# Mutating a minibinder against a Cro/C1-type HTH protein

The starting design was a 73-residue, three-helix minibinder, sitting mainly by its second and third helices against a Cro/C1-type HTH DNA-binding domain-containing protein from Bacillales. All structures, and all verdicts on whether binding rose, fell or held, were computed rather than measured.

Target: MRKVRCNLKAILEERGMEQKELAQITGIREATISELCRDINKMFPRTVIDKIADALQIDDINLLISIQDEKDGSRSE

Starting design: SSSDSDENEATMEQVAKDPDKANKFMVKVHDRAAEKAKKNGRPKATVKDFSEAYDEEYPKVIAEAKAEAAKKS

Backbone model:
Amino acid sequence: MRKVRCNLKAILEERGMEQKELAQITGIREATISELCRDINKMFPRTVIDKIADALQIDDINLLISIQDEKDGSRSE
Amino acid sequence: SSSDSDENEATMEQVAKDPDKANKFMVKVHDRAAEKAKKNGRPKATVKDFSEAYDEEYPKVIAEAKAEAAKKS
């Protein structure tokens, strides 16, 4: 089954940006950004995605939101 | 004049609470964005492609949810 994955946590770590800083830039609640970083919600409002991408200057949607196959992980089984 | 948009939002909230339905919606949006990029001669979907695809898929998922509910009447 293909699963959507939000890569926001990795992006913030790579750039050295705190979640609070992103919330301040975008006007999005810090709690919402935390949920995105934890990949808890599978669906997000379009405006949230747009504001985050604008703030991070991301043009390639695949950097922020990617699709992966769900499996038990890479095992010898 | 009924408030159809309120009904659609309630329907969408139910989809969002179901992890499988929410994931299915987002996968469809992501795939449609890739199709938009391809049609425009671009190798990768942009955030704009994703946003447009989102708006296009939103009414479809609402219609699917309403059709499922209608089968029980």

Helix 2 lay along the target's strands, with binder Asn23 and His30 hydrogen-bonding to their backbone. The following loop paired with the backbone of target Asp59 and Ile61, while helix 3 covered target Ile49, Ile61 and Ile65 and reached Arg46. Each mutant was built on and compared with the reference, the best design up to that point. All mutations were in the binder.

## 1. Val27Met/Phe50Met/Ser51Glu/Asp55Glu

Val27 touched target Arg2 and Ile67, and Phe50 covered the isoleucine patch. Ser51 hydrogen-bonded to target Asp50, and Asp55 paired with target Arg46. The mutations made for a worse predicted binder.

Met27 added target Val4 and Glu55 kept the salt bridge, but Met50 lost target Ile49 and binder His30 lost target Ile65. Glu51 put a negative charge beside target Asp50, so repulsion and thinner packing may both have contributed.

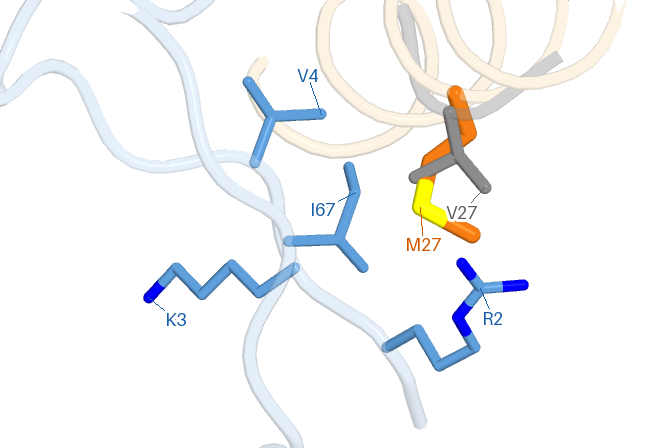
Val27Met beside target Arg2, Lys3, Val4 and Ile67, with the old side chain gray, the new one orange and target residues blue. In every panel, a dashed line is a polar contact in that particular model; only those that persist from model to model count as bonds in the text.

## 2. Asp6Lys/Thr46Ser/Lys60Ile/Ile62Ala

Loop residue Thr46 grazed target Asp59 and Ile61; the others, in helices 1 and 3, had no lasting contact. This mutant showed a gain in predicted affinity and became the reference.

The new side chains added no contacts. Elsewhere, binder Tyr54 reached target Pro45 and binder Tyr58 reached target Met43, while binder Val27 lost target Ile67. Helix 3 may have seated more snugly.

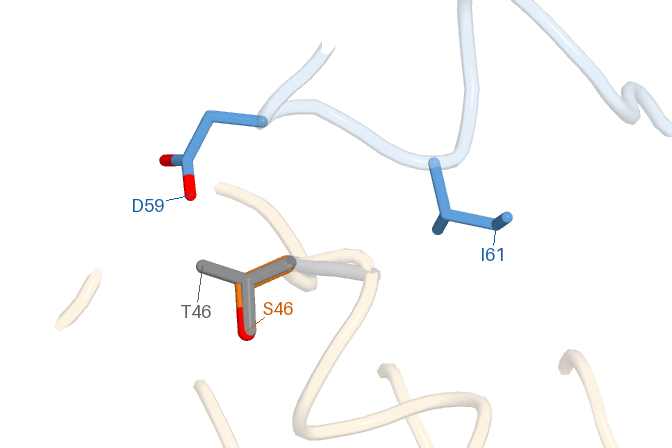
Thr46Ser beside target Asp59 and Ile61.

## 3. Val27Ile/Lys72Ser

Val27 now touched only target Arg2, and Lys72 lay off the interface in helix 3. The prediction was no gain, no loss, and the reference stayed.

Ile27 reached target Ile67 as well, suggesting room for an extra methyl group but little reward for it.

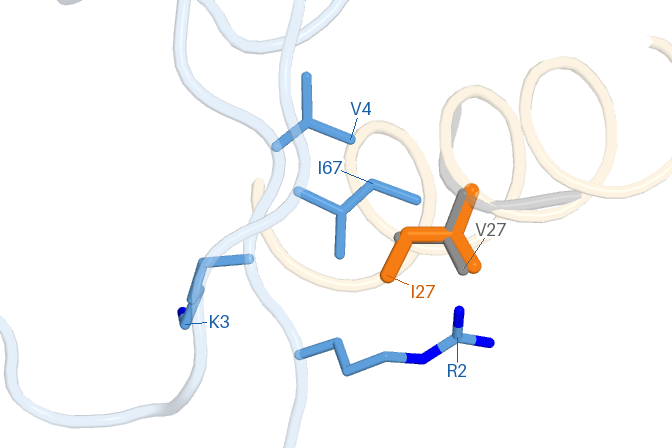
Val27Ile beside target Arg2, Lys3, Val4 and Ile67.

## 4. Ser5Ala/Lys66Arg

Neither Ser5 in helix 1 nor Lys66 in helix 3 engaged the target. What followed was an enhancement of modelled binding, and both mutations were carried forward.

Both positions stayed off the interface, though binder Val27 regained target Ile67. Alanine favors helices more than serine does, so a steadier fold is one possible explanation.

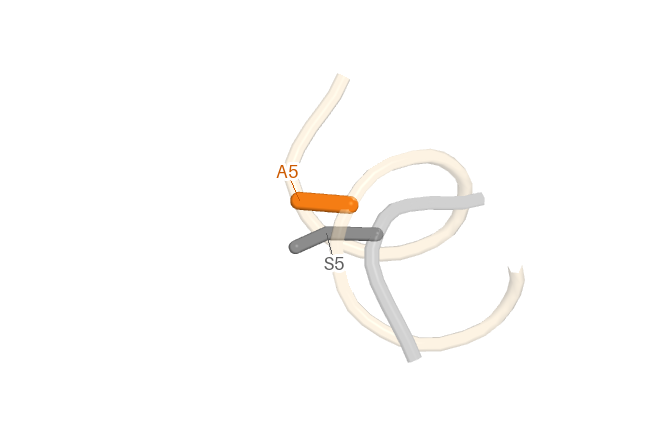
Ser5Ala, with no target residue near enough to draw.

## 5. Lys6Asp/Ser46Thr/Ile60Lys/Arg66Lys

These mutations restored four starting residues; of those replaced, only Ser46 brushed the target, at Asp59 and Ile61. The computed interaction was undermined, and the reversions were discarded.

The contacts were unchanged and did not explain the loss. At least one of the replaced residues apparently helped indirectly.

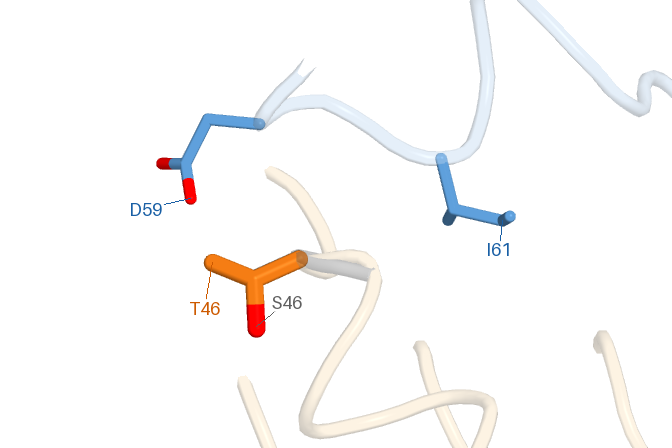
Ser46Thr beside target Asp59 and Ile61.

## 6. Val15Glu/Met26Tyr

Val15 in helix 1 grazed target Met43, and Met26 in helix 2 nestled against target Val4 and Met43. The pair made for a far worse predicted binder.

Tyr26 added target Ile40 and a hydrogen bond to the target's Phe44 backbone, while Glu15 held no contact. Binder Asn23 lost target Lys42, and binder Tyr54 lost target Pro45. The rigid ring may have displaced its neighbors, or glutamate may have suited its nonpolar surroundings poorly.

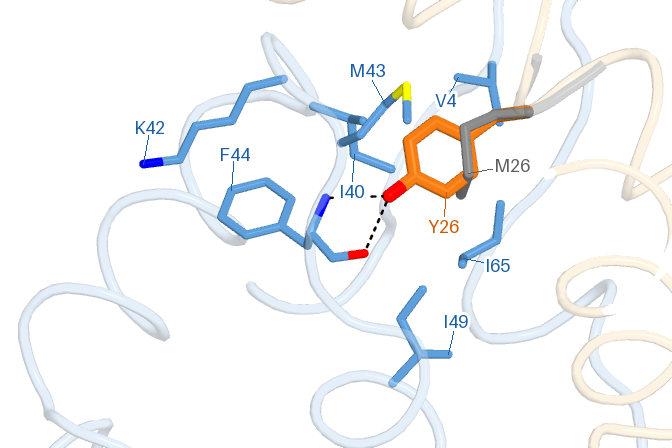
Met26Tyr among target residues including Val4, Ile40, Met43 and Phe44.

## 7. Pro19Val/Phe25Asn/Asp31Gln/Ser51Glu

In helix 2, Pro19 skimmed target Lys42, Phe25 rested on target Met43 and Asp31 paired with target Arg2. Ser51 bonded to target Asp50. The mutant showed a large loss in predicted affinity.

Val19 met target Asn41, but Asn25 and binder Met12 were both off target Met43. Target Arg2 lost its salt bridge and its backbone bond to binder Asn23. Glu51 paired with target Arg46, yet sat near the like-charged Asp50. The losses around Met43 and Arg2 probably outweighed the new contacts.

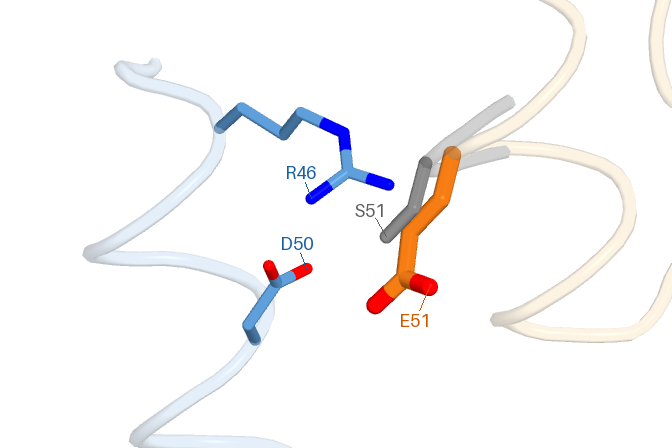
Ser51Glu beside target Arg46 and Asp50.

## 8. Ser51Ala/Tyr54His

Ser51 bonded to target Asp50, while Tyr54, a turn along helix 3, bonded to the target's Phe44 backbone and lay against its Pro45 and Arg46. The mutant was dropped, being predicted to bind worse.

Both new residues touched only target Arg46, and binder Phe50 lost target Ile49. Alanine lacks a hydroxyl and histidine is shorter than tyrosine, so the missing hydrogen bonds were a likely cause.

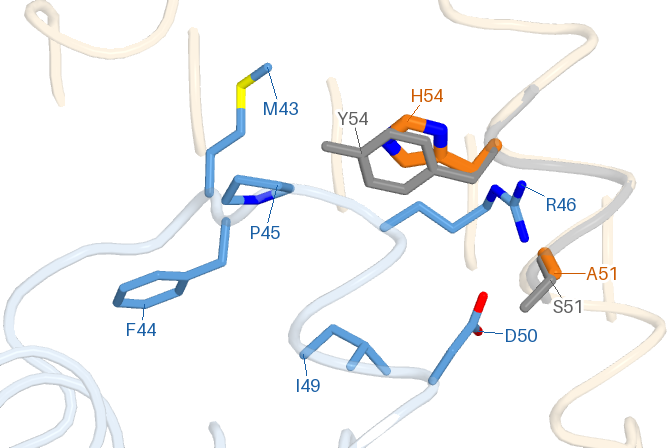
Tyr54His and Ser51Ala near target Phe44, Pro45, Arg46 and Asp50.

## 9. Ala16Phe/Ala45Trp

Ala16 in helix 1 touched target Met43, and Ala45 in the loop shared a backbone hydrogen bond with target Ile61. Severe impairment of modelled binding followed.

Phe16 kept target Met43, but binder Met12 lost it. Trp45 leaned on target Ile61 and Asn62 without the backbone bond, and binder His30 lost its bond to that asparagine. The large rings plausibly crowded closely fitting sites.

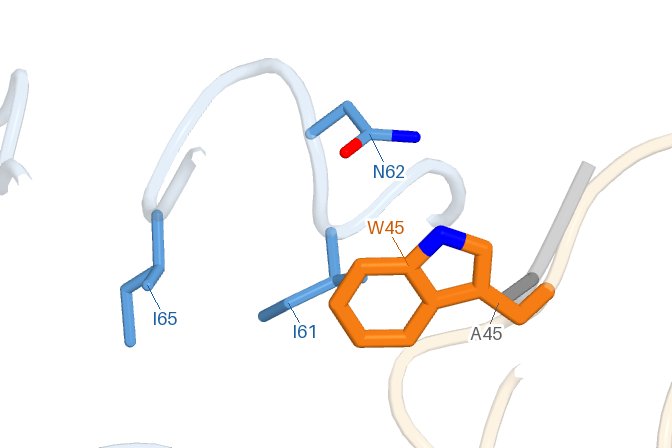
Ala45Trp beside target Ile61, Asn62 and Ile65.

## 10. Met26Phe/Ser46Asn

Met26 lay against target Val4 and Met43, and Ser46 lightly touched target Asp59 and Ile61. With these mutations, the predicted interaction was weakened.

Phe26 additionally reached target Ile40 and Ile49, and Asn46 settled on target Asp59. However, binder Asn23 lost target Lys42 and binder Val27 traded target Ile67 for Val4. As with tyrosine, the ring may have gained contacts at its neighbors' expense.

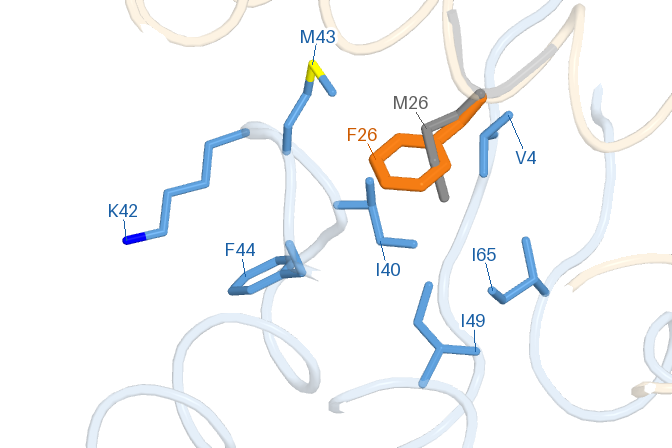
Met26Phe among target residues including Val4, Ile40, Met43 and Ile49.

## 11. Asp31Phe/Tyr54Glu

Asp31 formed the salt bridge with target Arg2, and Tyr54 spanned target Phe44 to Arg46. Replacing them made for a worse binder in the prediction.

Phe31 lay against target Arg2 with no charge to offer. Glu54 touched only target Arg46 and formed no salt bridge. Mere proximity to the arginines seemed a poor substitute for the lost charge pair and hydrogen bond.

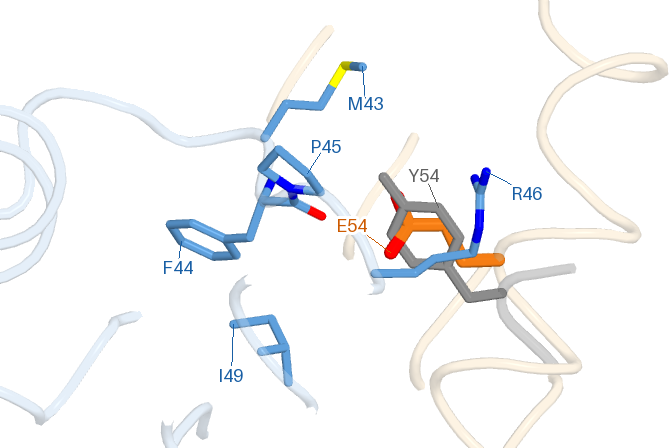
Tyr54Glu near target Phe44, Pro45 and Arg46.

## 12. Met26Phe/Tyr54Asn

Met26 contacted target Val4 and Met43, next to the stretch that Tyr54 covered. The mutant registered a loss in computed affinity.

Phe26 added target Ile40 and Phe44, while binder Asn23 again lost target Lys42. Asn54 kept only target Arg46, which binder Ser51 no longer touched. Asparagine can donate a hydrogen bond but was probably too short to reach the target's backbone.

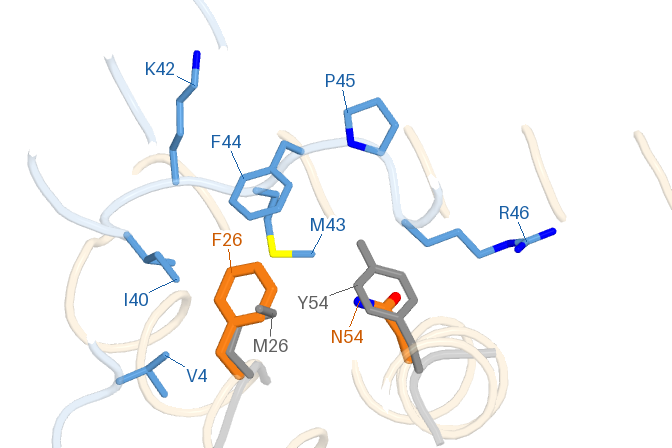
Met26Phe and Tyr54Asn near target Val4, Ile40, Met43, Phe44 and Arg46.

## 13. Ala16Pro/Asn23Lys/Met26Leu/Ala45Ile

Ala16 and Met26 both touched target Met43. Asn23 bonded to the backbone of target Arg2 and Val4, and Ala45 to that of target Ile61. Expected to bind far worse, this mutant was dropped.

Lys23 exchanged its backbone bonds for a salt bridge with target Asp39. Leu26 left target Met43 for Ile40 and Phe44, Pro16 scarcely reached that methionine, and Ile45 kept its backbone bond. Losing the asparagine's bonds and putting proline in a helix were both plausible costs.

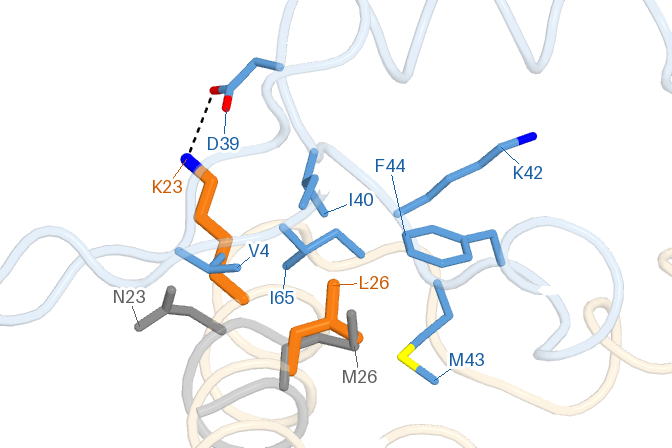
Asn23Lys and Met26Leu near target Val4, Asp39, Ile40, Met43 and Phe44.

## 14. Val29Thr/Ser73Gln

Val29 in helix 2 and the C-terminal Ser73 had no persistent target contact. Predicted binding was enhanced, and this mutant became the reference.

Neither Thr29 nor Gln73 engaged the target, so the contacts left the gain unexplained.

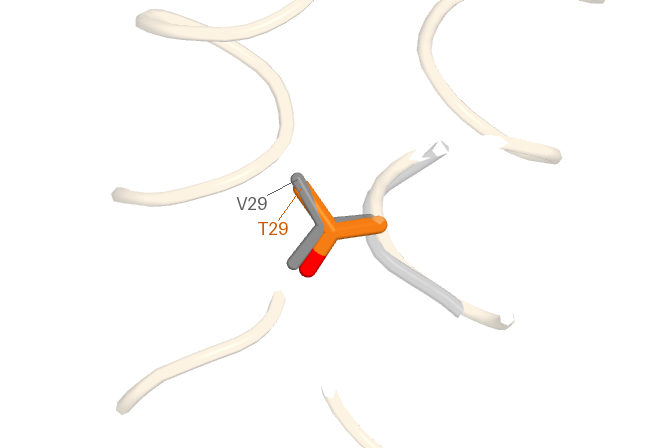
Val29Thr, with no target residue near enough to draw.

## 15. Asp31Glu/Tyr58Val

Asp31 paired with target Arg2, and Tyr58 in helix 3 rested on target Met43. These mutations undermined the modelled interaction.

Glu31 preserved the salt bridge, whereas Val58 fell short of the target. Reduced cover over target Met43 was the likelier cause, although neither mutation was tested alone.

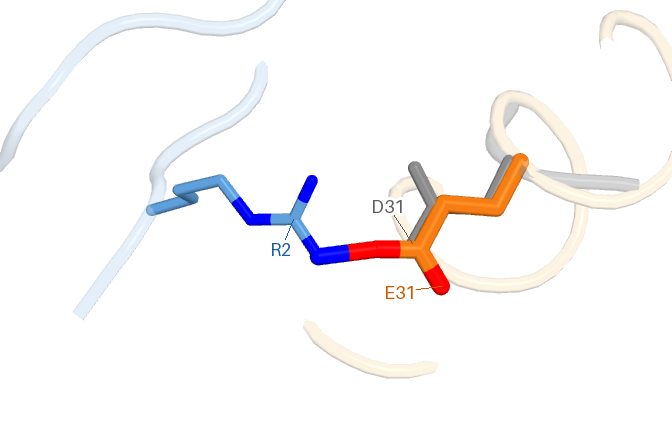
Asp31Glu beside target Arg2.

## 16. Asn23Tyr/Asp31Ala/Phe50Val/Tyr54Asp

Asn23 and Tyr54 bonded to the target's backbone, Asp31 paired with its Arg2, and Phe50 covered its Ile61 and Ile65. Together the mutations made for a far worse predicted binder.

The mutant could not be placed reliably on the target, so its contacts were unknown. Removing anchors from both interface helices probably left too little to hold it.

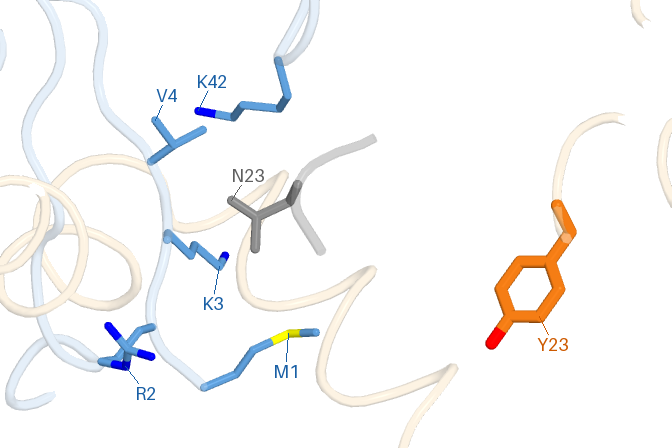
Asn23Tyr, laid onto the earlier design's pose, near target Arg2, Lys3, Val4 and Lys42.

## 17. Asn23Gln/Tyr54Phe

The Asn23 amide bonded to the backbone of target Arg2 and Val4, and the Tyr54 hydroxyl to that of target Phe44. The result was a loss in predicted affinity.

Gln23 kept the bond to target Val4 but swapped target Arg2 for Asn41. Phe54 still lay on target Pro45 and Arg46 without the hydrogen bond, and binder Tyr58 lost target Met43. Amide reach, the hydroxyl or both seemed to matter.

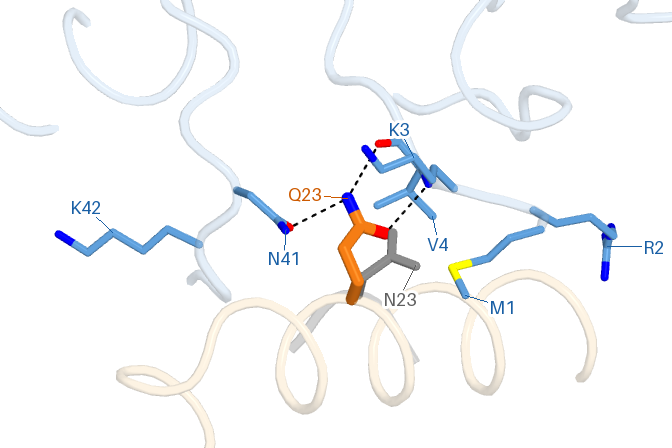
Asn23Gln near target Arg2, Lys3, Val4 and Asn41.

## The final design and what the target wants

The best design was mutant 14, predicted to bind far better than the start, with a confidently modelled interface. It carried Ser5Ala/Asp6Lys/Val29Thr/Thr46Ser/Lys60Ile/Ile62Ala/Lys66Arg/Ser73Gln.

Final design: SSSDAKENEATMEQVAKDPDKANKFMVKTHDRAAEKAKKNGRPKASVKDFSEAYDEEYPIVAAEARAEAAKKQ

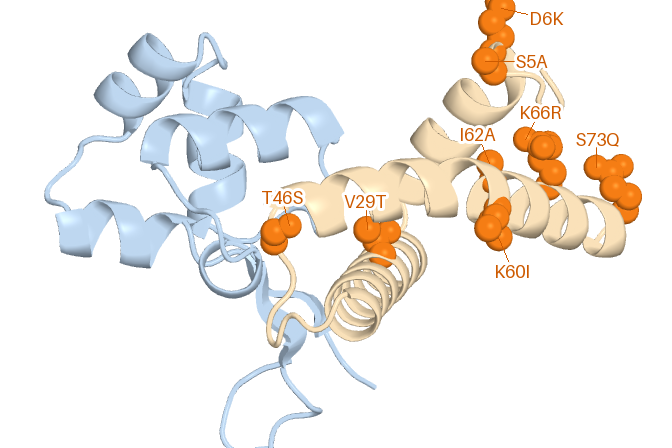
The final complex, with the target pale blue, the binder pale orange and side chains that differ from the start as orange spheres.

The predictions favored keeping the starting interface and adjusting residues outside it or at its edge. Because mutations always came in groups, the preferences at single positions are inferences.

The favored binders met the target's exposed backbone with a short amide at Asn23, an imidazole at His30, an aromatic hydroxyl at Tyr54 and the main chain of Ala45 and Val47. They surrounded target Met43 with Met12, Phe25, a flexible Met26 and Tyr58, and covered target Ile61 with nonpolar Val47 and Phe50. Acids at binder positions 31 and 55 faced target Arg2 and Arg46, binder Lys44 faced target Asp60, and the small hydroxyl of binder Ser51 met target Asp50.

The predictions disfavored mutants that put rings at binder positions 16, 26 or 45, set an acid beside target Asp50, uncovered target Met43, or gave up the hydrogen bonds from binder Asn23 and Tyr54 to the target's backbone.